Designing a minibinder against carbamoyl-phosphate synthase

The target is carbamoyl-phosphate synthase (glutamine-hydrolyzing), possibly a single domain of it: MVDCGVKTNIIRCLLKRNVEVIRVPWDYDYNGLEFDGLFISNGPGDPDTCDAAVQNIRKAMVNEKLPIFGICMGNQLLSKAGGAKIYKLKYGHRSHNQPVRMVGTERCFITSQNHGYAVDNNTLSADWEPLFINMNDGSNEGIKHKRNPWFSAQFHPEAASGPTDTEFLFDEFVKLL

The starting binder is a 63-residue miniprotein: MLRLAFASKDGKTWDVWYDGEWVEVSRERFKELIREARRNGYAVVVMAEDYDPSEREEIKPDR

A model of the two together, with the target as the first chain:
């Protein structure tokens, strides 16, 4: 039996929402394929070493109607593709109890996180805005494009161990497909 | 029906979950399978992540 843990749960989240999944390495140039949405997930620890992944996202962004959803590393790679910068957190966010607020709302979530880098909100261009903010330190926890169907979360909405349900983000992605 | 696919070890073929088992197909056959799924109304999502096809562990869809 083969078990990929976190990756398996992400795939299950998509498959149970009646989505067909093409899984590729982050440095594979998928832009030669026909597809209806792009999901960006886990990556190596330092997003600044992932230029191939960023370039492939930028190629996909030529289609401004293509839904793009990123989680964890995907938040950082999407933000870099949009021109933002990343910085290393002093201690990281590594727990199942990270409080996050959806910007512009009173909605708050307790989230599971495991990351050592964050998007620098001050480097987001005018076309992007923070979607989620960490309530402990004000760091970025997600971004959204103001016009195109591109959004992300730094936390893990697929994780079953969080105290609040954030799986609705997969529903939001599927609605856009 | 296509449910899940991976790039193969050599990067020239694809492993596709088809009719209860993994089947290796050419890139051109894989593109035909994508088109078939889309004609039947299924949304096709590329999931880009840090995995190595040469060290792939098999994942089986539940359905």
């Amino acid at each position: 039996m083969v078990d990929c843990g976190v990756k398996t749960n992400i795939i299950r989240c998509l498959l149970k929402r009646n989505v067909e999944v093409i899984r590729v390495p982050w440095d594979y140039d998928y832009n030669g394929l026909e597809f209806d949405g792009l999901f960006i997930s886990n990556g190596p620890g330092d997003p600044d070493t992932c230029d191939a992944a960023v370039q492939n996202i930028r190629k996909a962004m030529v289609n401004e109607k293509l839904p793009i959803f990123g989680i964890c590393m995907g938040n950082q790679l999407l933000s870099k593709a949009g021109g933002a910068k990343i910085y290393k957190l002093k201690y990281g966010h590594r727990s199942h109890n990270q409080p996050v607020r959806m910007v512009g709302t009173e909605r708050c979530f307790i989230t599971s996180q495991n990351h050592g880098y964050a998007v620098d909100n001050n480097t987001l261009s005018a076309d992007w805005e923070p979607l989620f903010i960490n309530m402990n330190d004000g760091s970025n926890e997600g971004i959204k494009h103001k016009r195109n169907p591109w959004f992300s979360a730094q936390f893990h909405p697929e994780a079953a161990s969080g105290p609040t349900d954030t799986e609705f983000l997969f529903d939001e992605f599927v609605k856009l497909l | 029906m296509l449910r899940l696919a991976f790039a193969s070890k050599d990067g020239k073929t694809w492993d596709v979950w088809y009719d209860g088992e993994w089947v290796e197909v050419s890139r051109e056959r894989f593109k035909e399978l994508i088109r078939e799924a889309r004609r039947n109304g299924y949304a096709v999502v590329v999931m880009a992540e840090d995995y190595d096809p040469s060290e792939r562990e098999e994942i089986k869809p539940d359905r």

Every structure and binding outcome here comes from prediction, and none has been measured.

We begin with D50N, judged against the reference, meaning the best design so far. In a binder loop, D50 hydrogen bonds through its backbone to target K7 and rests against target W26 and P44. Predicted affinity rises, and this variant becomes the reference. N50 keeps the K7 and W26 contacts but loses P44. Removing the negative charge may help, though the contacts offer no clear explanation.

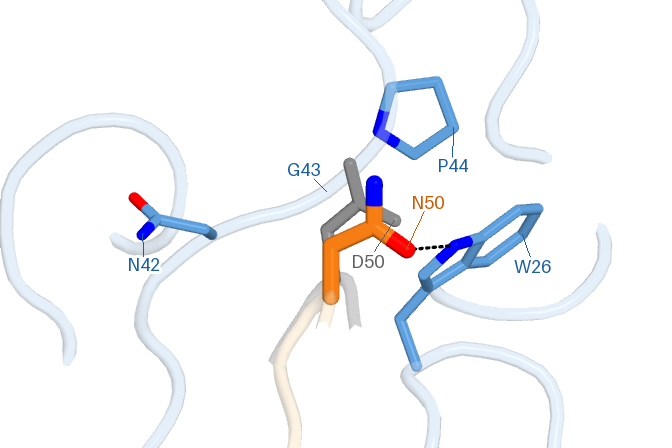
D50N near target W26, N42, G43 and P44, with the old side chain in gray, the new one in orange and target residues in blue. Throughout, dashed lines are the polar contacts of just the one model drawn; the discussion ignores those that don't recur across predictions.

Next is F30L, in the binder's first helix, where the phenyl ring lies against target I22 and L33. This variant is predicted to bind better, so we carry it forward. The smaller leucine only grazes those residues, while binder L2 gains contact with target I22 and binder E49 a hydrogen bond to target S41. Perhaps less bulk lets the rest of the binder settle.

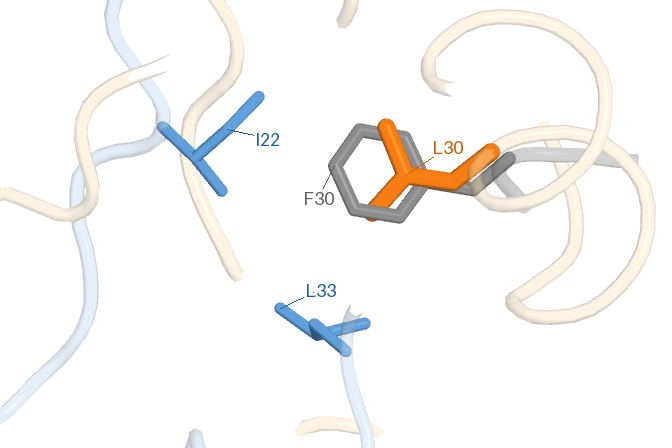
F30L beside target I22 and L33.

Y51F changes a loop tyrosine that lies along target R23, V24 and P25 and hydrogen bonds to the backbone of R23. Computed binding goes down, and we keep the tyrosine. Phenylalanine touches the same residues but cannot make that hydrogen bond, which suggests that the hydroxyl matters.

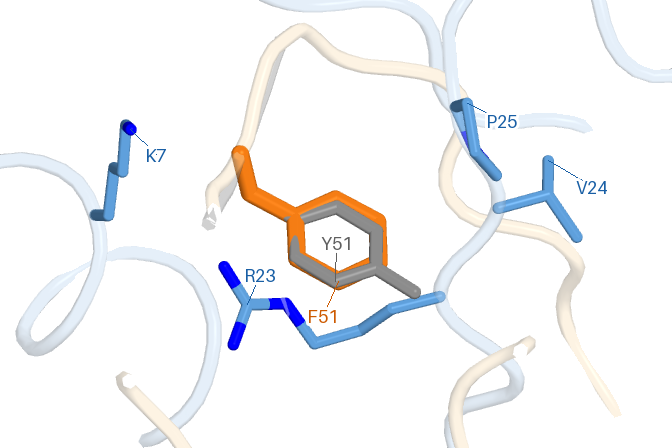
Y51F with target K7, R23, V24 and P25.

Now take E49D, in the binder's fourth strand. E49 forms a salt bridge with target R23, a hydrogen bond to target S41, and backbone bonds with target V24 and W26. The replacement is predicted to be neutral, and the reference stands. Aspartate merely touches S41 but retains the salt bridge and backbone pairing, so either acid seems to serve.

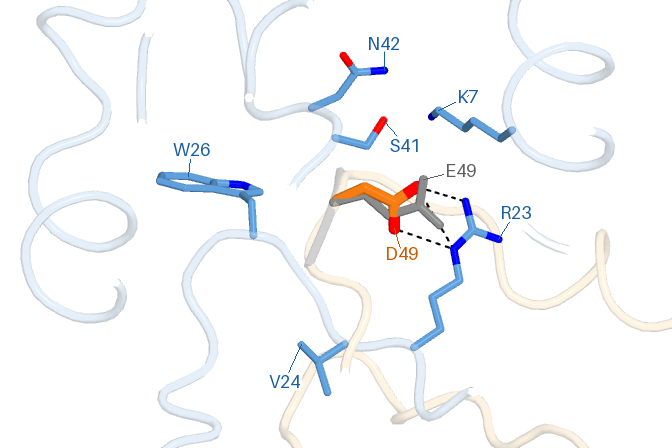
E49D among target K7, R23, V24, W26, S41 and N42.

Y51L and E55D come together, both in the binder's tail loop. Y51 again starts with its hydrogen bond to target R23, and E55 touches target C4. The pair is predicted to bind worse and is set aside. D55 gains salt bridges to target K7 and R23, while L51 keeps the nonpolar contacts without the hydrogen bond. That echoes Y51F, but we cannot separate the two replacements.

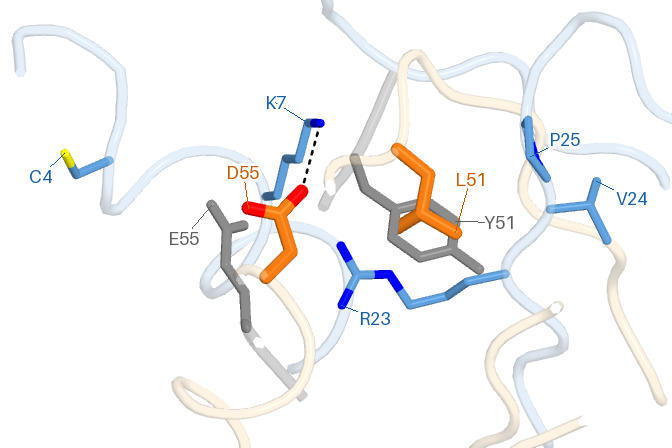
Y51L and E55D with target C4, K7, R23, V24 and P25.

With A37N we return to the binder's helix, at an alanine that just brushes target E20. Predicted affinity falls, so alanine stays. Asparagine meets E20 more fully, but the binder's contacts from L2 to target I22 and from R27 to target Y28 disappear. A larger side chain may nudge its neighbors, and asparagine is also a poorer helix former.

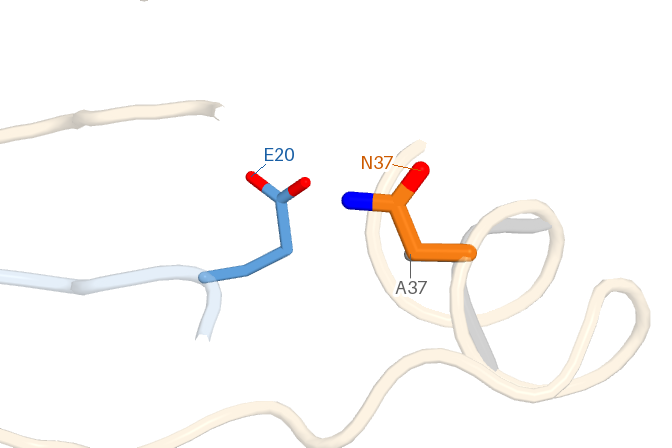
A37N next to target E20.

Consider Y42H with V46P. The binder's loop residue Y42 leans on target E20. V46, in the fourth strand, contacts target V24, Y30, F35 and L38 and makes backbone bonds with target G37 and F39. Together the replacements are predicted to be deleterious, and neither is kept. H42 adds a hydrogen bond to E20, but P46 loses V24, L38 and the bond to G37. Proline has no amide hydrogen for strand pairing, making it a plausible but untested culprit.

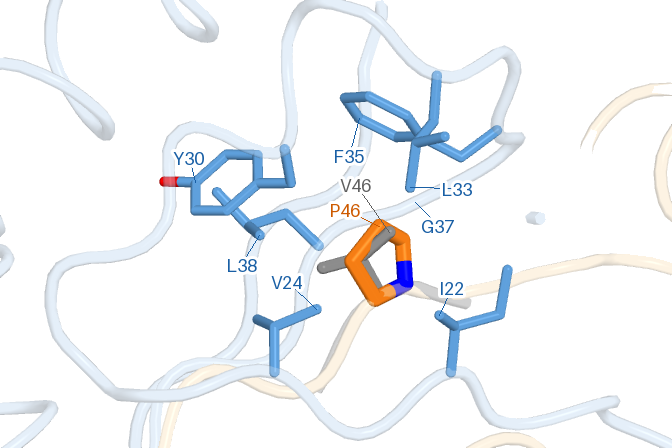
V46P with target I22, V24, Y30, L33, F35, G37 and L38.

V45Q alters the adjacent strand position. This valine sits among target V19, G37, F173 and L177, while its backbone pairs with target E20 and I22. Computed binding drops sharply, and the variant is discarded. The prediction cannot place this binder reliably, so we have no new contacts to read. Most likely a long, polar side chain is a poor match for this hydrophobic pocket.

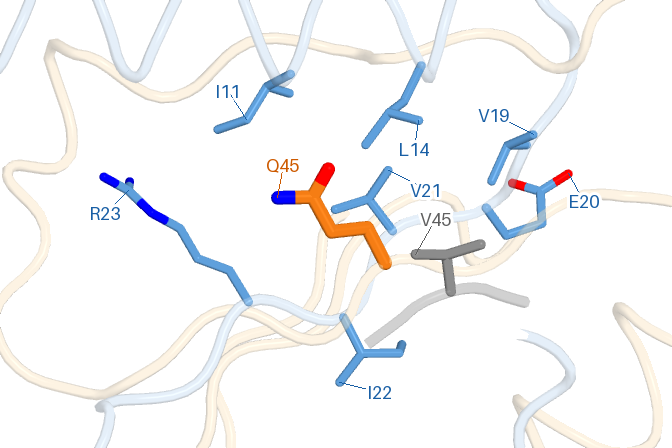
V45Q laid onto the reference's pose, with target I11, L14 and V19 through R23.

At the binder's N-terminus, L2I replaces a loop leucine that touches target I22. Predicted affinity is essentially unchanged, and leucine remains. Isoleucine makes only glancing contact with target E20 and I22, suggesting that close packing here contributes little.

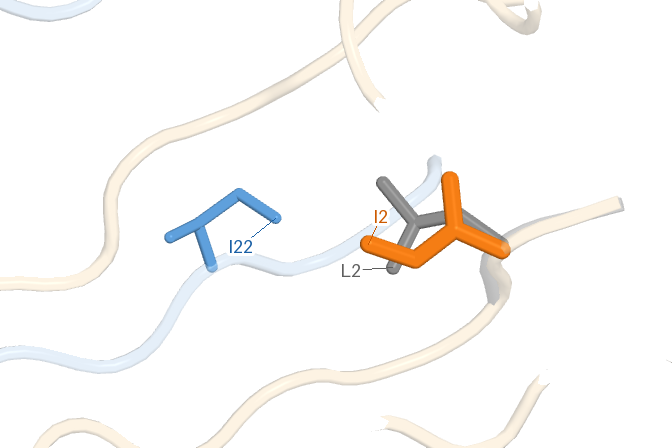
L2I beside target I22.

V45T revisits the binder valine held by target V19, G37, F173 and L177. The variant is predicted to bind worse and is dropped, though it suffers less than V45Q. Threonine preserves the backbone pairing and most contacts, losing L177. Its valine-like shape probably fits, while its hydroxyl is ill suited to the nonpolar surroundings.

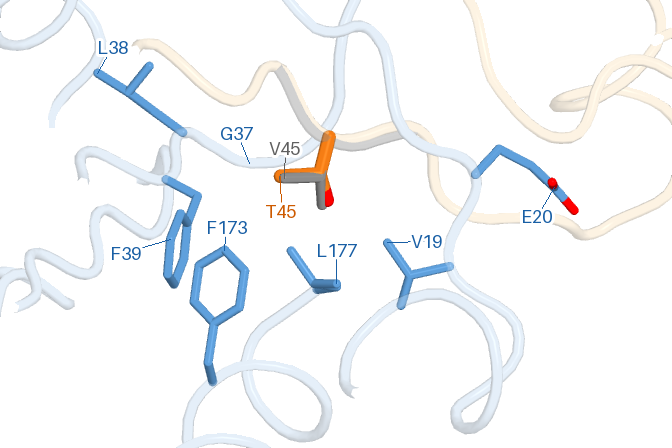
V45T among target V19, E20, G37, L38, F39, F173 and L177.

I59M takes us to the binder's tail, where isoleucine rests on T8 and I11 of a target helix. Computed binding goes down, leaving the reference as it is. Methionine keeps both contacts and reaches target K7 too, although binder K31 loses target L33 and binder E49 loses its bond to target S41. The added reach may not repay methionine's greater flexibility.

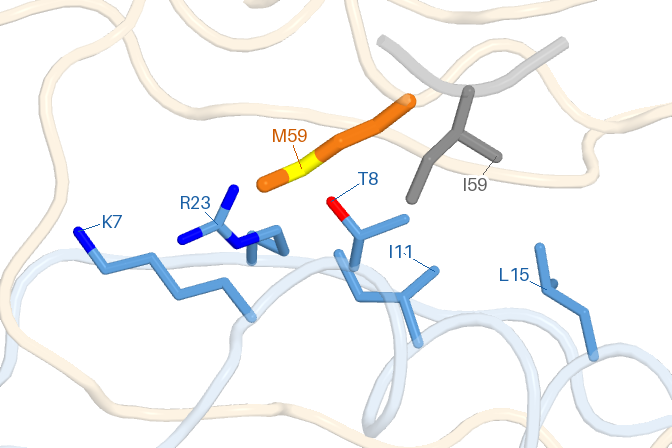
I59M with target K7, T8, I11, L15 and R23.

Back in the fourth strand, we try V44R. The valine nestles against target E20, I22 and F35, with backbone bonds to target D36 and G37. Predicted affinity falls steeply, so valine is retained. Arginine keeps the backbone bonds and gains a salt bridge to D36, but gives up E20 and I22, and binder R3 loses its own salt bridge to E20. The new charge pair apparently cannot make up for a compact hydrophobic fit.

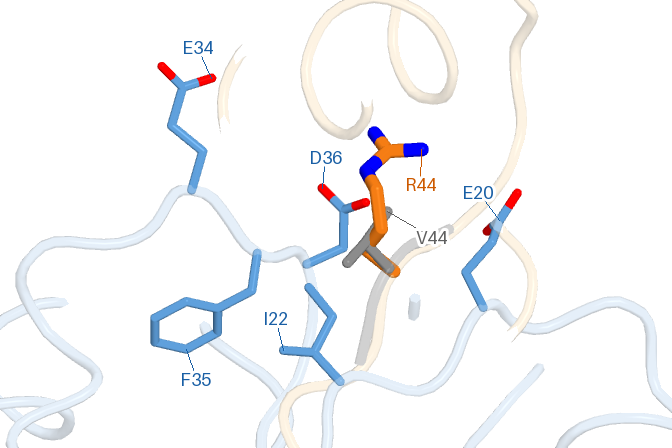
V44R with target E20, I22, E34, F35 and D36.

A5Q sits in the binder's first strand, where the alanine backbone pairs with target V21 and R23. This variant is predicted to bind far worse and goes no further. Glutamine only skims target I11, V21 and R23, the pairing vanishes, and binder R3 also loses its backbone bond to V21. The larger side chain probably pries the strands apart.

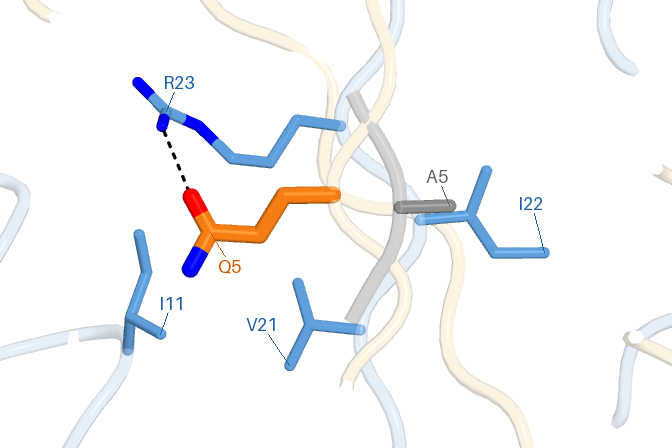
A5Q with target I11, V21, I22 and R23.

L2Y and I59L change both ends of the binder, where L2 touches target I22 and I59 touches target T8 and I11. The combination is predicted to be deleterious and is not adopted. Y2 contacts target E20 in place of I22, while L59 keeps the same partners. Either altered shape could be responsible, and the contacts do not tell us which.

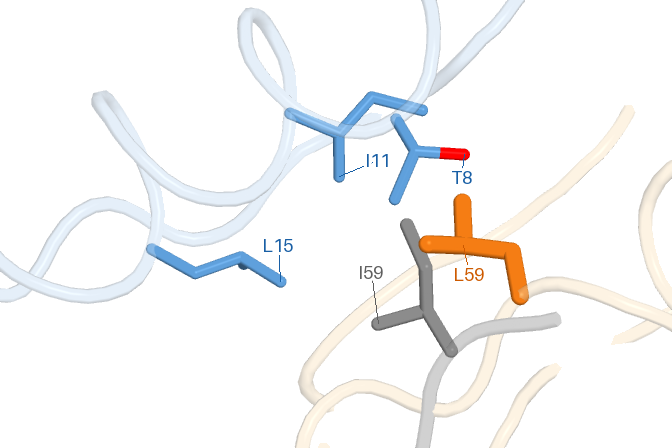
I59L against target T8, I11 and L15.

Now pair L2A with L4H. Binder L2 lies against target I22, and L4, in the first strand, against target I11 and V21. Predicted affinity falls, and both leucines stay. A2 shifts to target L15, H4 makes only faint contact with target L15 and V21, and binder R3 loses its hold on L15. A polar ring may suit this hydrophobic patch poorly, though neither replacement is tested alone.

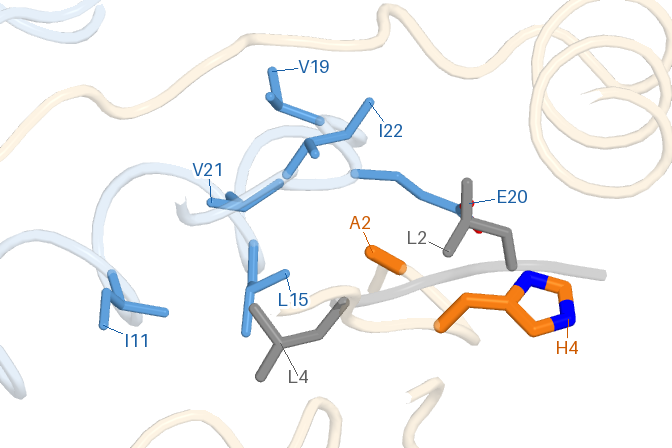
L4H and L2A with target I11, L15 and V19 through I22.

A43P comes with E49D. In the loop before the binder's fourth strand, A43 touches target L177 and makes a backbone bond with target E20, while E49 has its salt bridge to target R23 and hydrogen bond to target S41. Computed binding goes up, and this pair becomes the reference. P43 preserves alanine's contacts, and D49 keeps the salt bridge but trades S41 for contact with target N42. Since E49D alone is predicted to be neutral, proline may help by stiffening the strand's entrance, although the gain could require both replacements.

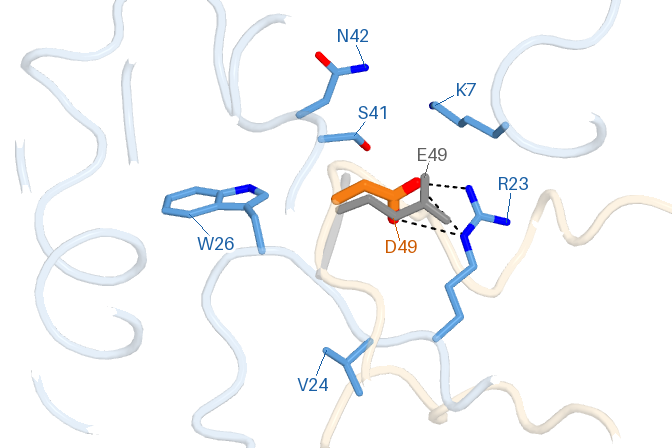
E49D, in the variant with A43P, among target K7, R23, V24, W26, S41 and N42.

That variant is the best overall. It carries F30L, A43P, E49D and D50N, has a confidently modelled interface, and is predicted to bind far better than the start.

Its sequence is: MLRLAFASKDGKTWDVWYDGEWVEVSRERLKELIREARRNGYPVVVMADNYDPSEREEIKPDR

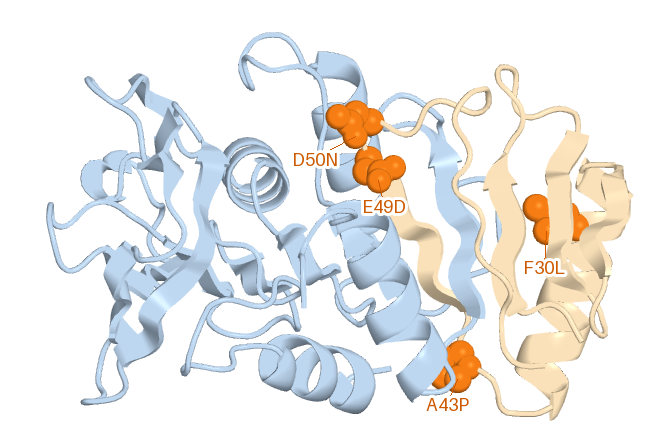
The final complex, with the target in pale blue, the binder in pale orange and side chains that differ from the start as orange spheres.

So what does this target want? The predictions favor a binder that pairs backbone to backbone with its strands: the binder's first strand with target V21 and R23, and its fourth strand with target E20 through W26 and D36 through S41. They favor a small alanine at binder position 5 and compact hydrophobic side chains at 44 and 45, facing target I22 and the V19, F173 and L177 pocket. Large polar residues at these positions bring the steepest predicted losses. Less certainly, position 4 prefers a nonpolar residue and position 46 one that can donate a backbone hydrogen bond.

Around that core, the predictions favor leucine at binder position 30, alanine at 37, asparagine at 50, isoleucine at 59 and tyrosine at 51, although its hydrogen bond is absent from the final model. Position 49 accepts either acid opposite target R23, and proline at 43 is favored alongside D49. Above all, they argue against adding a salt bridge or an extra contact at the expense of strand pairing or hydrophobic fit.